The surface this nanobody covers on its target, a ribonuclease P protein component from a Syntrophomonadaceae bacterium, takes in a helix with exposed aromatic side chains, the face of a beta sheet, and a rim of arginines and lysines. All structures and binding changes described here come from computation, not from the lab.

Target sequence: MLDKDSRIRKNKDYQRIFQKSRWISGRWVTLHYRSGEGKRSRWGIVVSRRVGNAVVRNRVRRKIRVICAALDLRLTRKIDLIIVGKKGIDKADFWDLKADLEQICRRAQLIRERGKVEPEKKGTEHGK

Starting nanobody: EVQLVESGGGLVQAGGSLRLSCVASGISASLEIMAWYRQPPGNERDWVATILGAAAFYADSVKGRFTVSRDNAKNTLYLQMNSLEPEDTATYYCWDIEDNIWGQGTLVTVSS

Residues are numbered sequentially along each chain, not by an antibody scheme. Each round alters the incumbent, the best design so far, and is compared with it.

## Round 1

W95->L + I97->D alters CDR3 where it lies on the sheet. W95 rests on the target's W23, T30 and H32, and I97 on its T30 and V84.

Computed binding goes down sharply, and no reliable complex emerges. Shrinking a broad ring and putting a charge against valine could each be costly, but their effects cannot be separated.

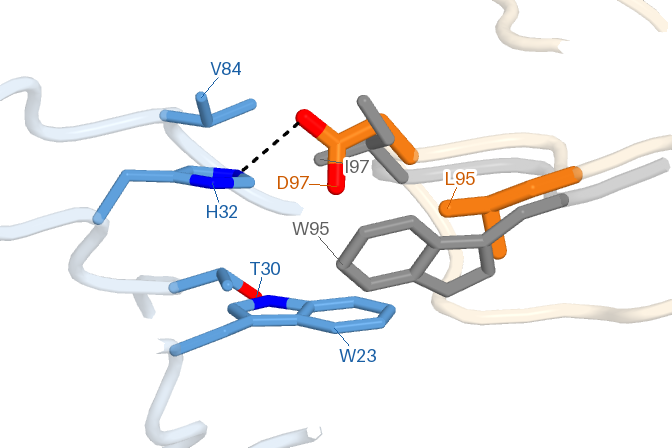
W95->L + I97->D beside target W23, T30, H32 and V84, with old side chains gray, new ones orange and target residues blue. Each close-up shows one of several predicted models, with close polar atoms joined by dashes; only those that persist from model to model count as bonds in the text.

## Round 2

Next comes I27->L + D96->G + I97->T + E98->H. I27 in CDR1 grazes the target's K87. In CDR3, D96 grazes R50, I97 covers T30 and V84, and E98 lies against R50 while hydrogen bonding to S48.

The variant scores far below the incumbent, with its placement uncertain. Removing acids near an arginine may contribute, as may making position 97 more polar.

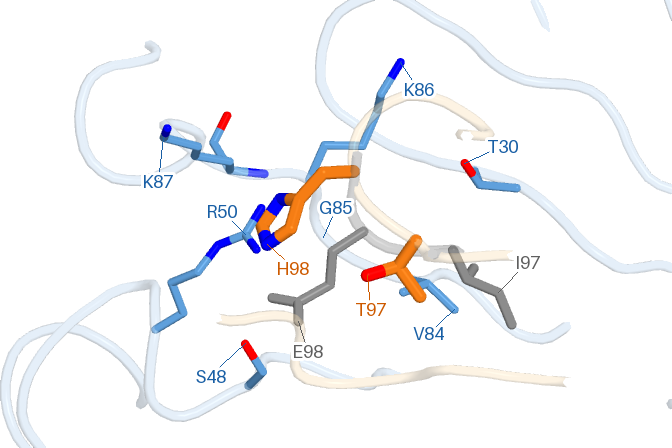
I97->T and E98->H, laid onto the earlier design's pose, with target T30, S48, R50 and V84.

## Round 3

In S30->T + L52->Y + F57->Y + D99->E, the CDR1 serine touches the target's R50, and D99 forms a salt bridge with it. In CDR2, L52 meets the helix at Y14 and F18, and F57 spans N11, Y14, Q15 and F18.

The combination is computed to be strongly unfavorable and yields no dependable pose. The tyrosines might crowd the helix, though none is tested alone.

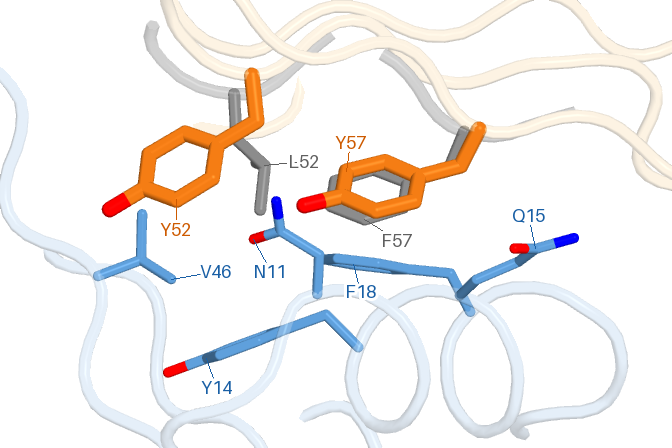
L52->Y and F57->Y with target N11, Y14, Q15 and F18.

## Round 4

I33->V trims a CDR1 side chain that sits on the target's V46, S48 and V84.

Computed binding is essentially unchanged, so the incumbent stays. Valine keeps only the V84 contact, suggesting that isoleucine's extra reach adds little.

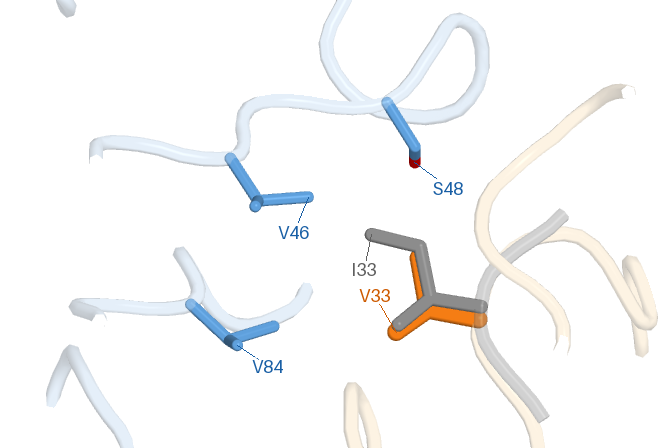
I33->V with target V46, S48 and V84.

## Round 5

D99->N swaps an acid for an amide of similar shape at the CDR3 salt bridge to the target's R50.

Computed binding goes down. N99 only brushes R50 and K87, and a new contact between the nanobody's E98 and the target's K86 does not compensate. Since the shape hardly changes, the charge is probably what matters.

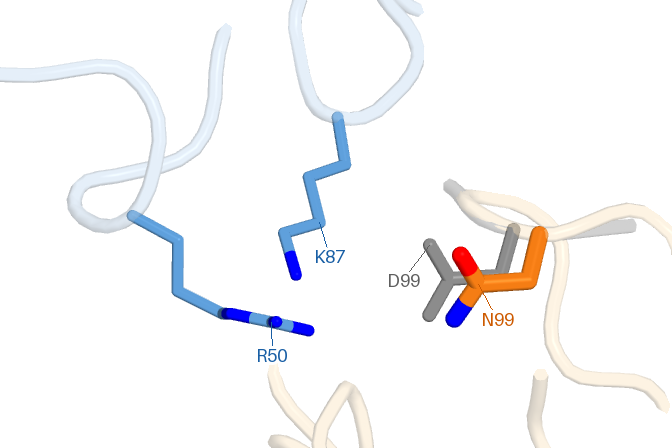
D99->N with target R50 and K87.

## Round 6

A29->L + F57->I + A59->V + D99->E involves all the CDRs. The alanines lightly touch the target's R50 and Q19, respectively, while F57 lies along the helix and D99 pairs with R50.

This design scores far below the incumbent and cannot be placed with confidence. Established contacts at both the helix and the rim are altered, so the cause is unclear.

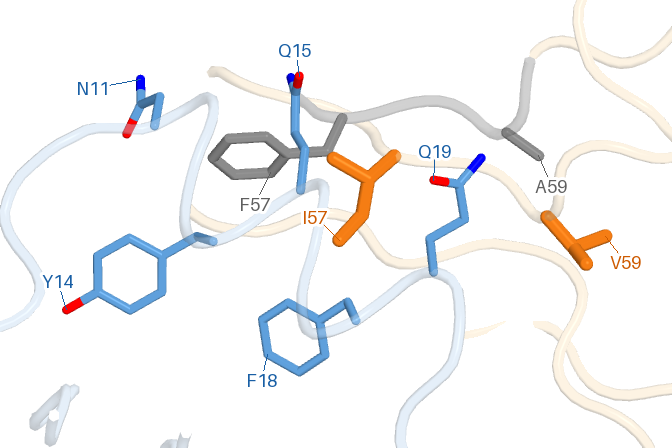
F57->I and A59->V with target N11, Y14, Q15, F18 and Q19.

## Round 7

The substitutions are I27->Y + I33->N + L52->I + D99->F. I27 skims the target's K87, I33 covers V46, S48 and V84, L52 meets Y14 and F18, and D99 pairs with R50.

Computed binding goes down steeply, leaving no trustworthy pose. Losing the acid at 99 probably contributes, as in round 5, and asparagine seems a poor partner for the target's valines.

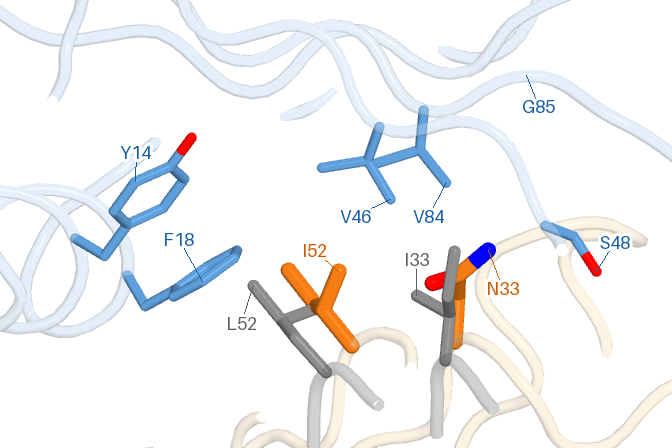
I33->N and L52->I with target Y14, F18, V46 and V84.

## Round 8

Y58->E changes a CDR2 residue whose backbone hydrogen bonds to the target's Q15.

The variant scores level with the incumbent and is not kept. E58 makes the same bond, which likely explains the tolerance: a main-chain contact can survive a very different side chain.

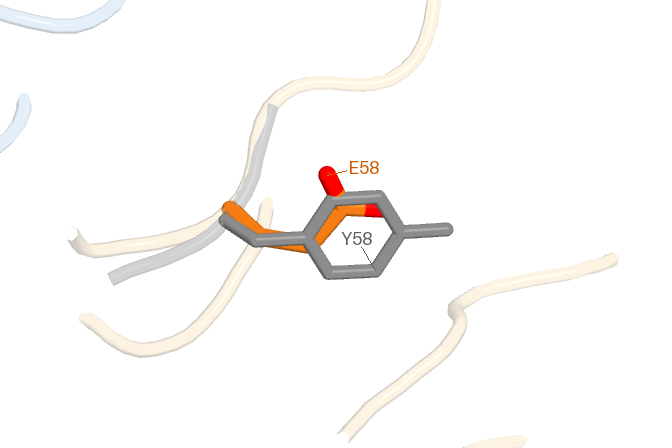
Y58->E, with no target residue close enough to be drawn.

## Round 9

G53->M adds a side chain at a CDR2 position that has no consistent contact with the target.

Computed binding goes up, and the variant becomes the incumbent. M53 settles against the target's S48, and the nanobody's E32 gains a hydrogen bond to the backbone of R49. Flexible methionine appears to fill space that glycine leaves empty.

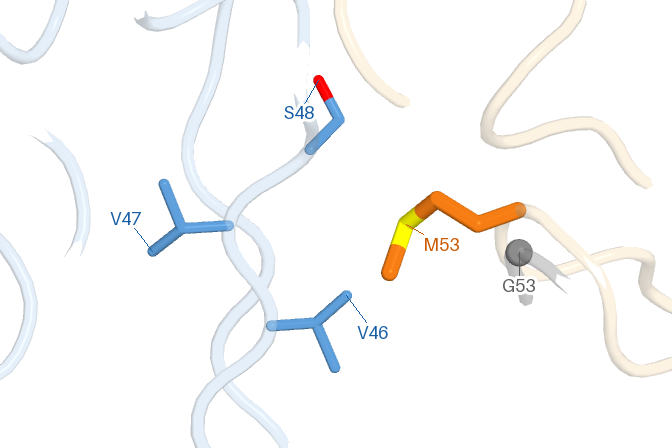
G53->M with target V46, V47 and S48.

## Round 10

E32->L + N100->D removes an acid from CDR1 and adds one to CDR3. E32 lies against the target's S48 and R49, hydrogen bonding to the latter's backbone, and N100 touches S25.

The pair is computed to be favorable and is carried forward. L32 gives up the hydrogen bond but extends its packing to R50, while D100 hydrogen bonds to S25 and forms a salt bridge with K86. The nanobody's E98 gains a backbone bond to K87, and I97 loses one to T30. Leucine may suit the arginines' nonpolar stems and aspartate the lysine's charge, but neither can be credited alone.

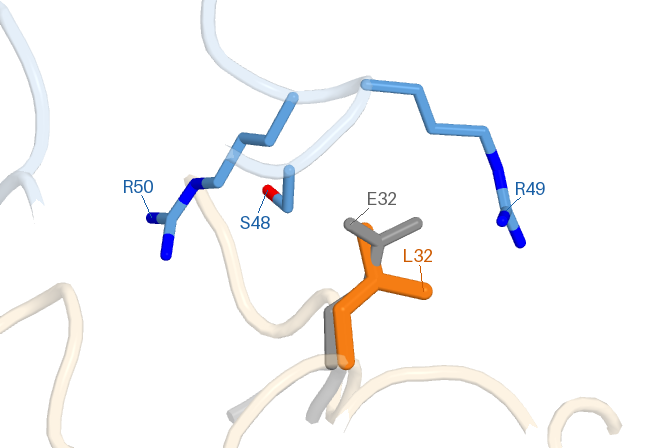
E32->L with target S48, R49 and R50.

## Round 11

I27->T places a polar residue at a CDR1 position that now makes no lasting target contact.

Computed binding holds steady, and the incumbent stays. T27 makes no lasting contact either, which probably explains the indifference. Elsewhere, the nanobody's W47 loses touch with the target's Q15 at no apparent cost.

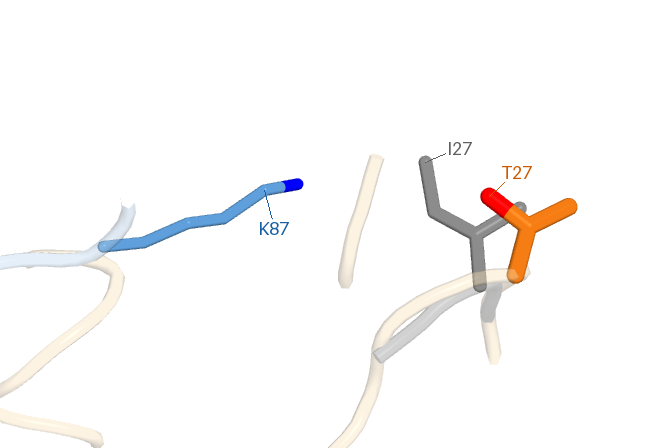
I27->T with target K87.

## Round 12

F57->W enlarges the CDR2 ring that, in this incumbent, lies on the target's N11, Y14 and Q15.

The substitution is computed to be highly unfavorable, with no convincing bound arrangement. The fit against the helix may be too snug for an indole, although no reliable pose is available to confirm this.

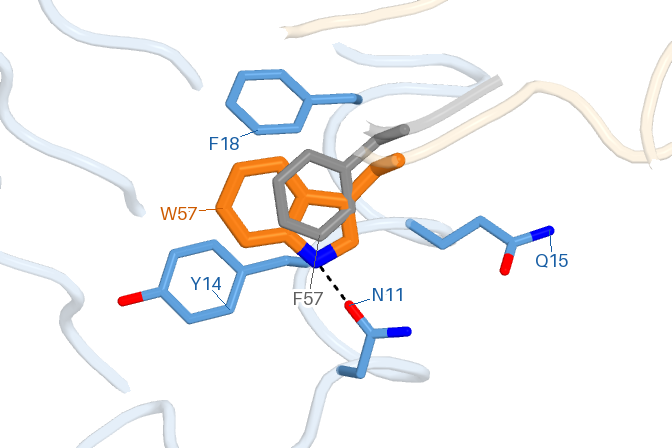
F57->W with target N11, Y14, Q15 and F18.

## Round 13

I33->V returns in the updated design, where I33 contacts the target's S48 and V84.

It scores about the same as the incumbent and is set aside. V33 only skims V46, S48 and V84, so close packing here again seems dispensable.

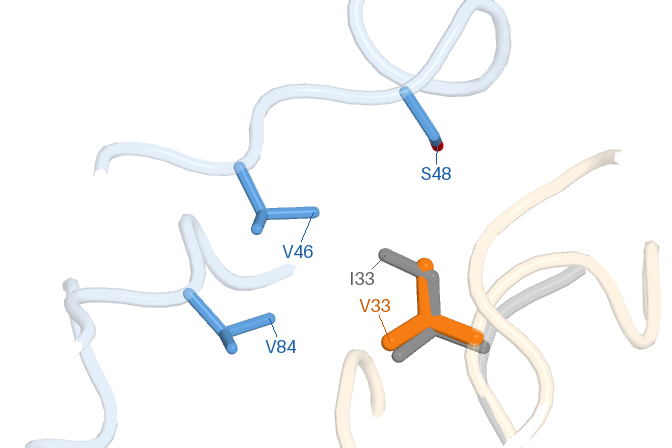
I33->V with target V46, S48 and V84.

## Round 14

L52->V shortens a CDR2 side chain that bridges the target's helix, at Y14 and F18, and its sheet, at V46.

Computed binding goes down by a wide margin. V52 retains just a faint contact with V46, and the framework residues W47 and D60 lose their contacts with the target's Q15. Leucine's length and shape seem necessary to reach the aromatic rings and keep the neighboring residues seated.

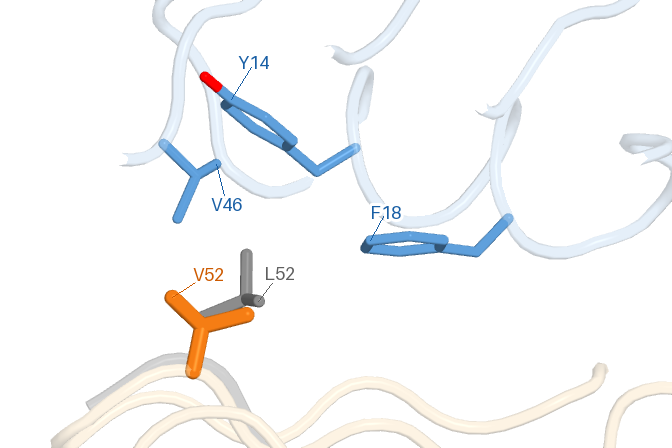
L52->V with target Y14, F18 and V46.

## Round 15

S28->G + A29->E + I33->V + M34->A reworks CDR1. S28 hydrogen bonds to the target's K87 and, through its backbone, to R50. I33 rests on S48 and V84, while A29 and M34 have no regular target contact.

The variant scores above the incumbent and replaces it. G28 loses the serine's bonds, but E29 forms a salt bridge with R49 and a backbone hydrogen bond to R50. V33 lies on V46 and V84, and A34 still makes no steady contact. The new charge pair is a plausible cause, given that I33->V alone is neutral, but it is not isolated.

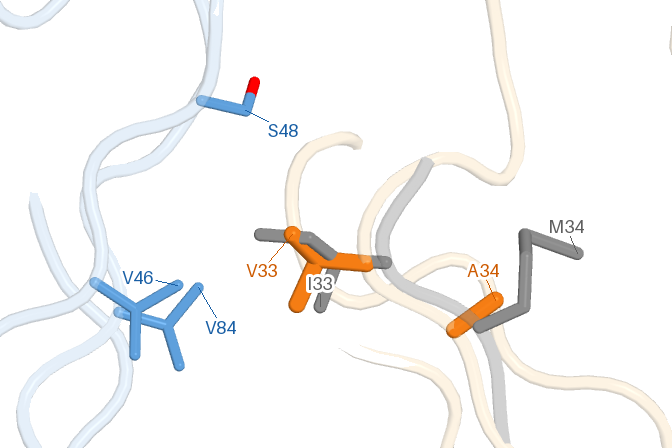
I33->V and M34->A with target V46, S48 and V84.

## Round 16

A55->S + A56->T adds hydroxyl groups to CDR2 residues that do not regularly touch the target.

Computed binding stays about where it is, and neither is adopted. The hydroxyls find no steady partner, probably the reason they add nothing. The nanobody's D60 loses its hydrogen bond to the target's Q15 without an evident penalty.

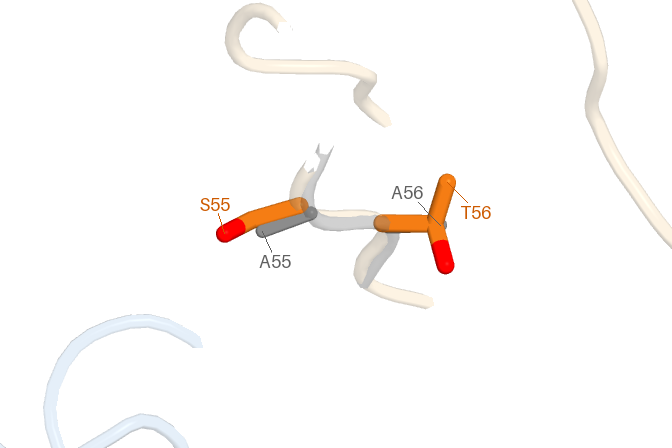
A55->S + A56->T, with no target residue near enough to be drawn.

## Round 17

F57->I, this time alone, replaces the ring spanning the target's N11, Y14, Q15 and F18 with a branched aliphatic side chain.

The design scores below the incumbent. I57 touches the same residues, and the nanobody's K63 even gains a hydrogen bond to Q15, so the contacts do not explain the drop. Together with round 12, this suggests a preference for phenylalanine's particular size and flat shape.

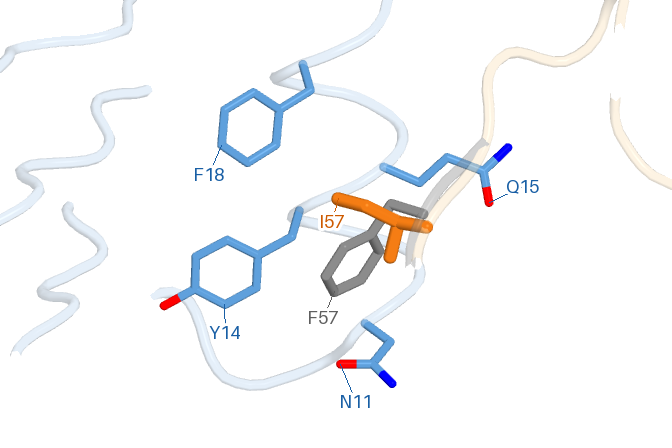
F57->I with target N11, Y14, Q15 and F18.

## Round 18

L32->F + D96->N acts on the basic rim. L32 lies along the target's S48, R49 and R50, and D96 now forms a salt bridge with R50.

The pair is computed to be markedly unfavorable. F32 no longer touches R49, and N96 hardly reaches R50. The nanobody's E29 also loses its bonds to both arginines, and V33 its contact with V46. The bulky ring may displace CDR1 while the amide removes a charge pair, and either could dominate.

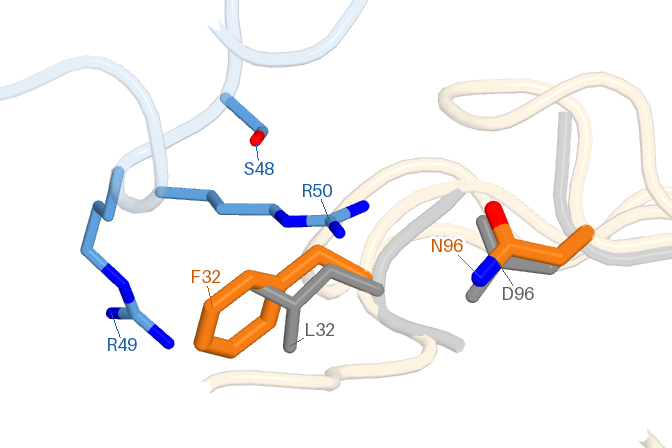
L32->F + D96->N with target S48, R49 and R50.

## Round 19

A56->T is tried by itself, at a CDR2 position without persistent target contact.

Computed binding shows no appreciable change, and the incumbent stands. T56 also fails to engage the target, consistent with round 16.

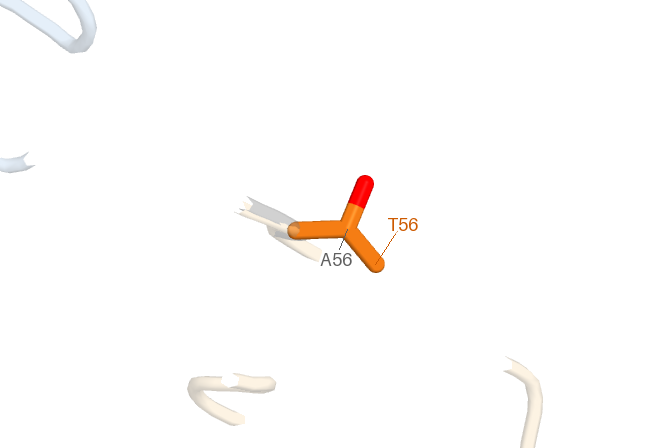
A56->T, with no target residue close enough to be drawn.

## The resulting design

The best design is the incumbent from round 15, carrying S28->G + A29->E + E32->L + I33->V + M34->A + G53->M + N100->D. Its computed binding is far above that of the starting nanobody, and its interface is predicted with confidence.

Final nanobody: EVQLVESGGGLVQAGGSLRLSCVASGIGESLLVAAWYRQPPGNERDWVATILMAAAFYADSVKGRFTVSRDNAKNTLYLQMNSLEPEDTATYYCWDIEDDIWGQGTLVTVSS

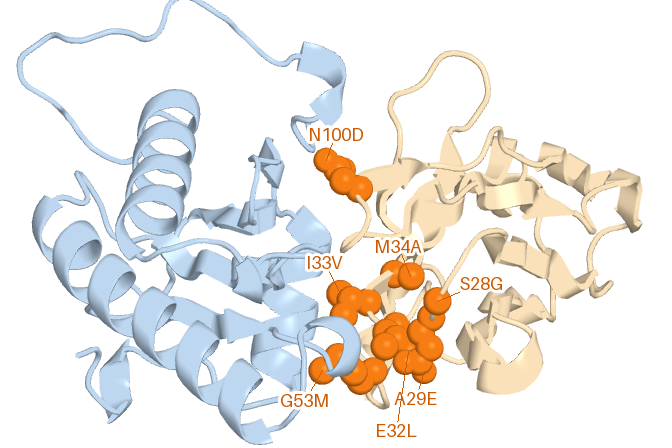
The whole final complex, with the target pale blue, the nanobody pale orange and the side chains that differ from the start as orange spheres.

## What this target wants

At the target's helix, around Y14 and F18, the predictions favor closely fitted hydrophobic side chains: the nanobody's L52 and F57, flanked by W47 and T50. Avoid shortening 52 to valine or replacing 57 with tryptophan or isoleucine.

On the sheet, the favored design keeps W95 against the target's W23, T30 and H32, and I97 against T30 and V84, though these positions are only varied in combinations. Methionine at 53 is preferred over glycine beside V46 and S48, and position 33 accepts isoleucine or valine.

At the basic rim, the predictions favor acids placed to meet specific partners: the nanobody's E29 for R49, D96, E98 and D99 for R50, and D100 for K86. The evidence is cleanest for D99, and every variant that neutralizes one of the acids facing R50 scores lower. Position 32 carries leucine along the arginines, and is best kept from growing to phenylalanine, with the caveat that this is only tested alongside D96->N. Adding an acid at 58, or hydroxyls at 27, 55 and 56, brings no computed gain, as those side chains find no steady partner on the target.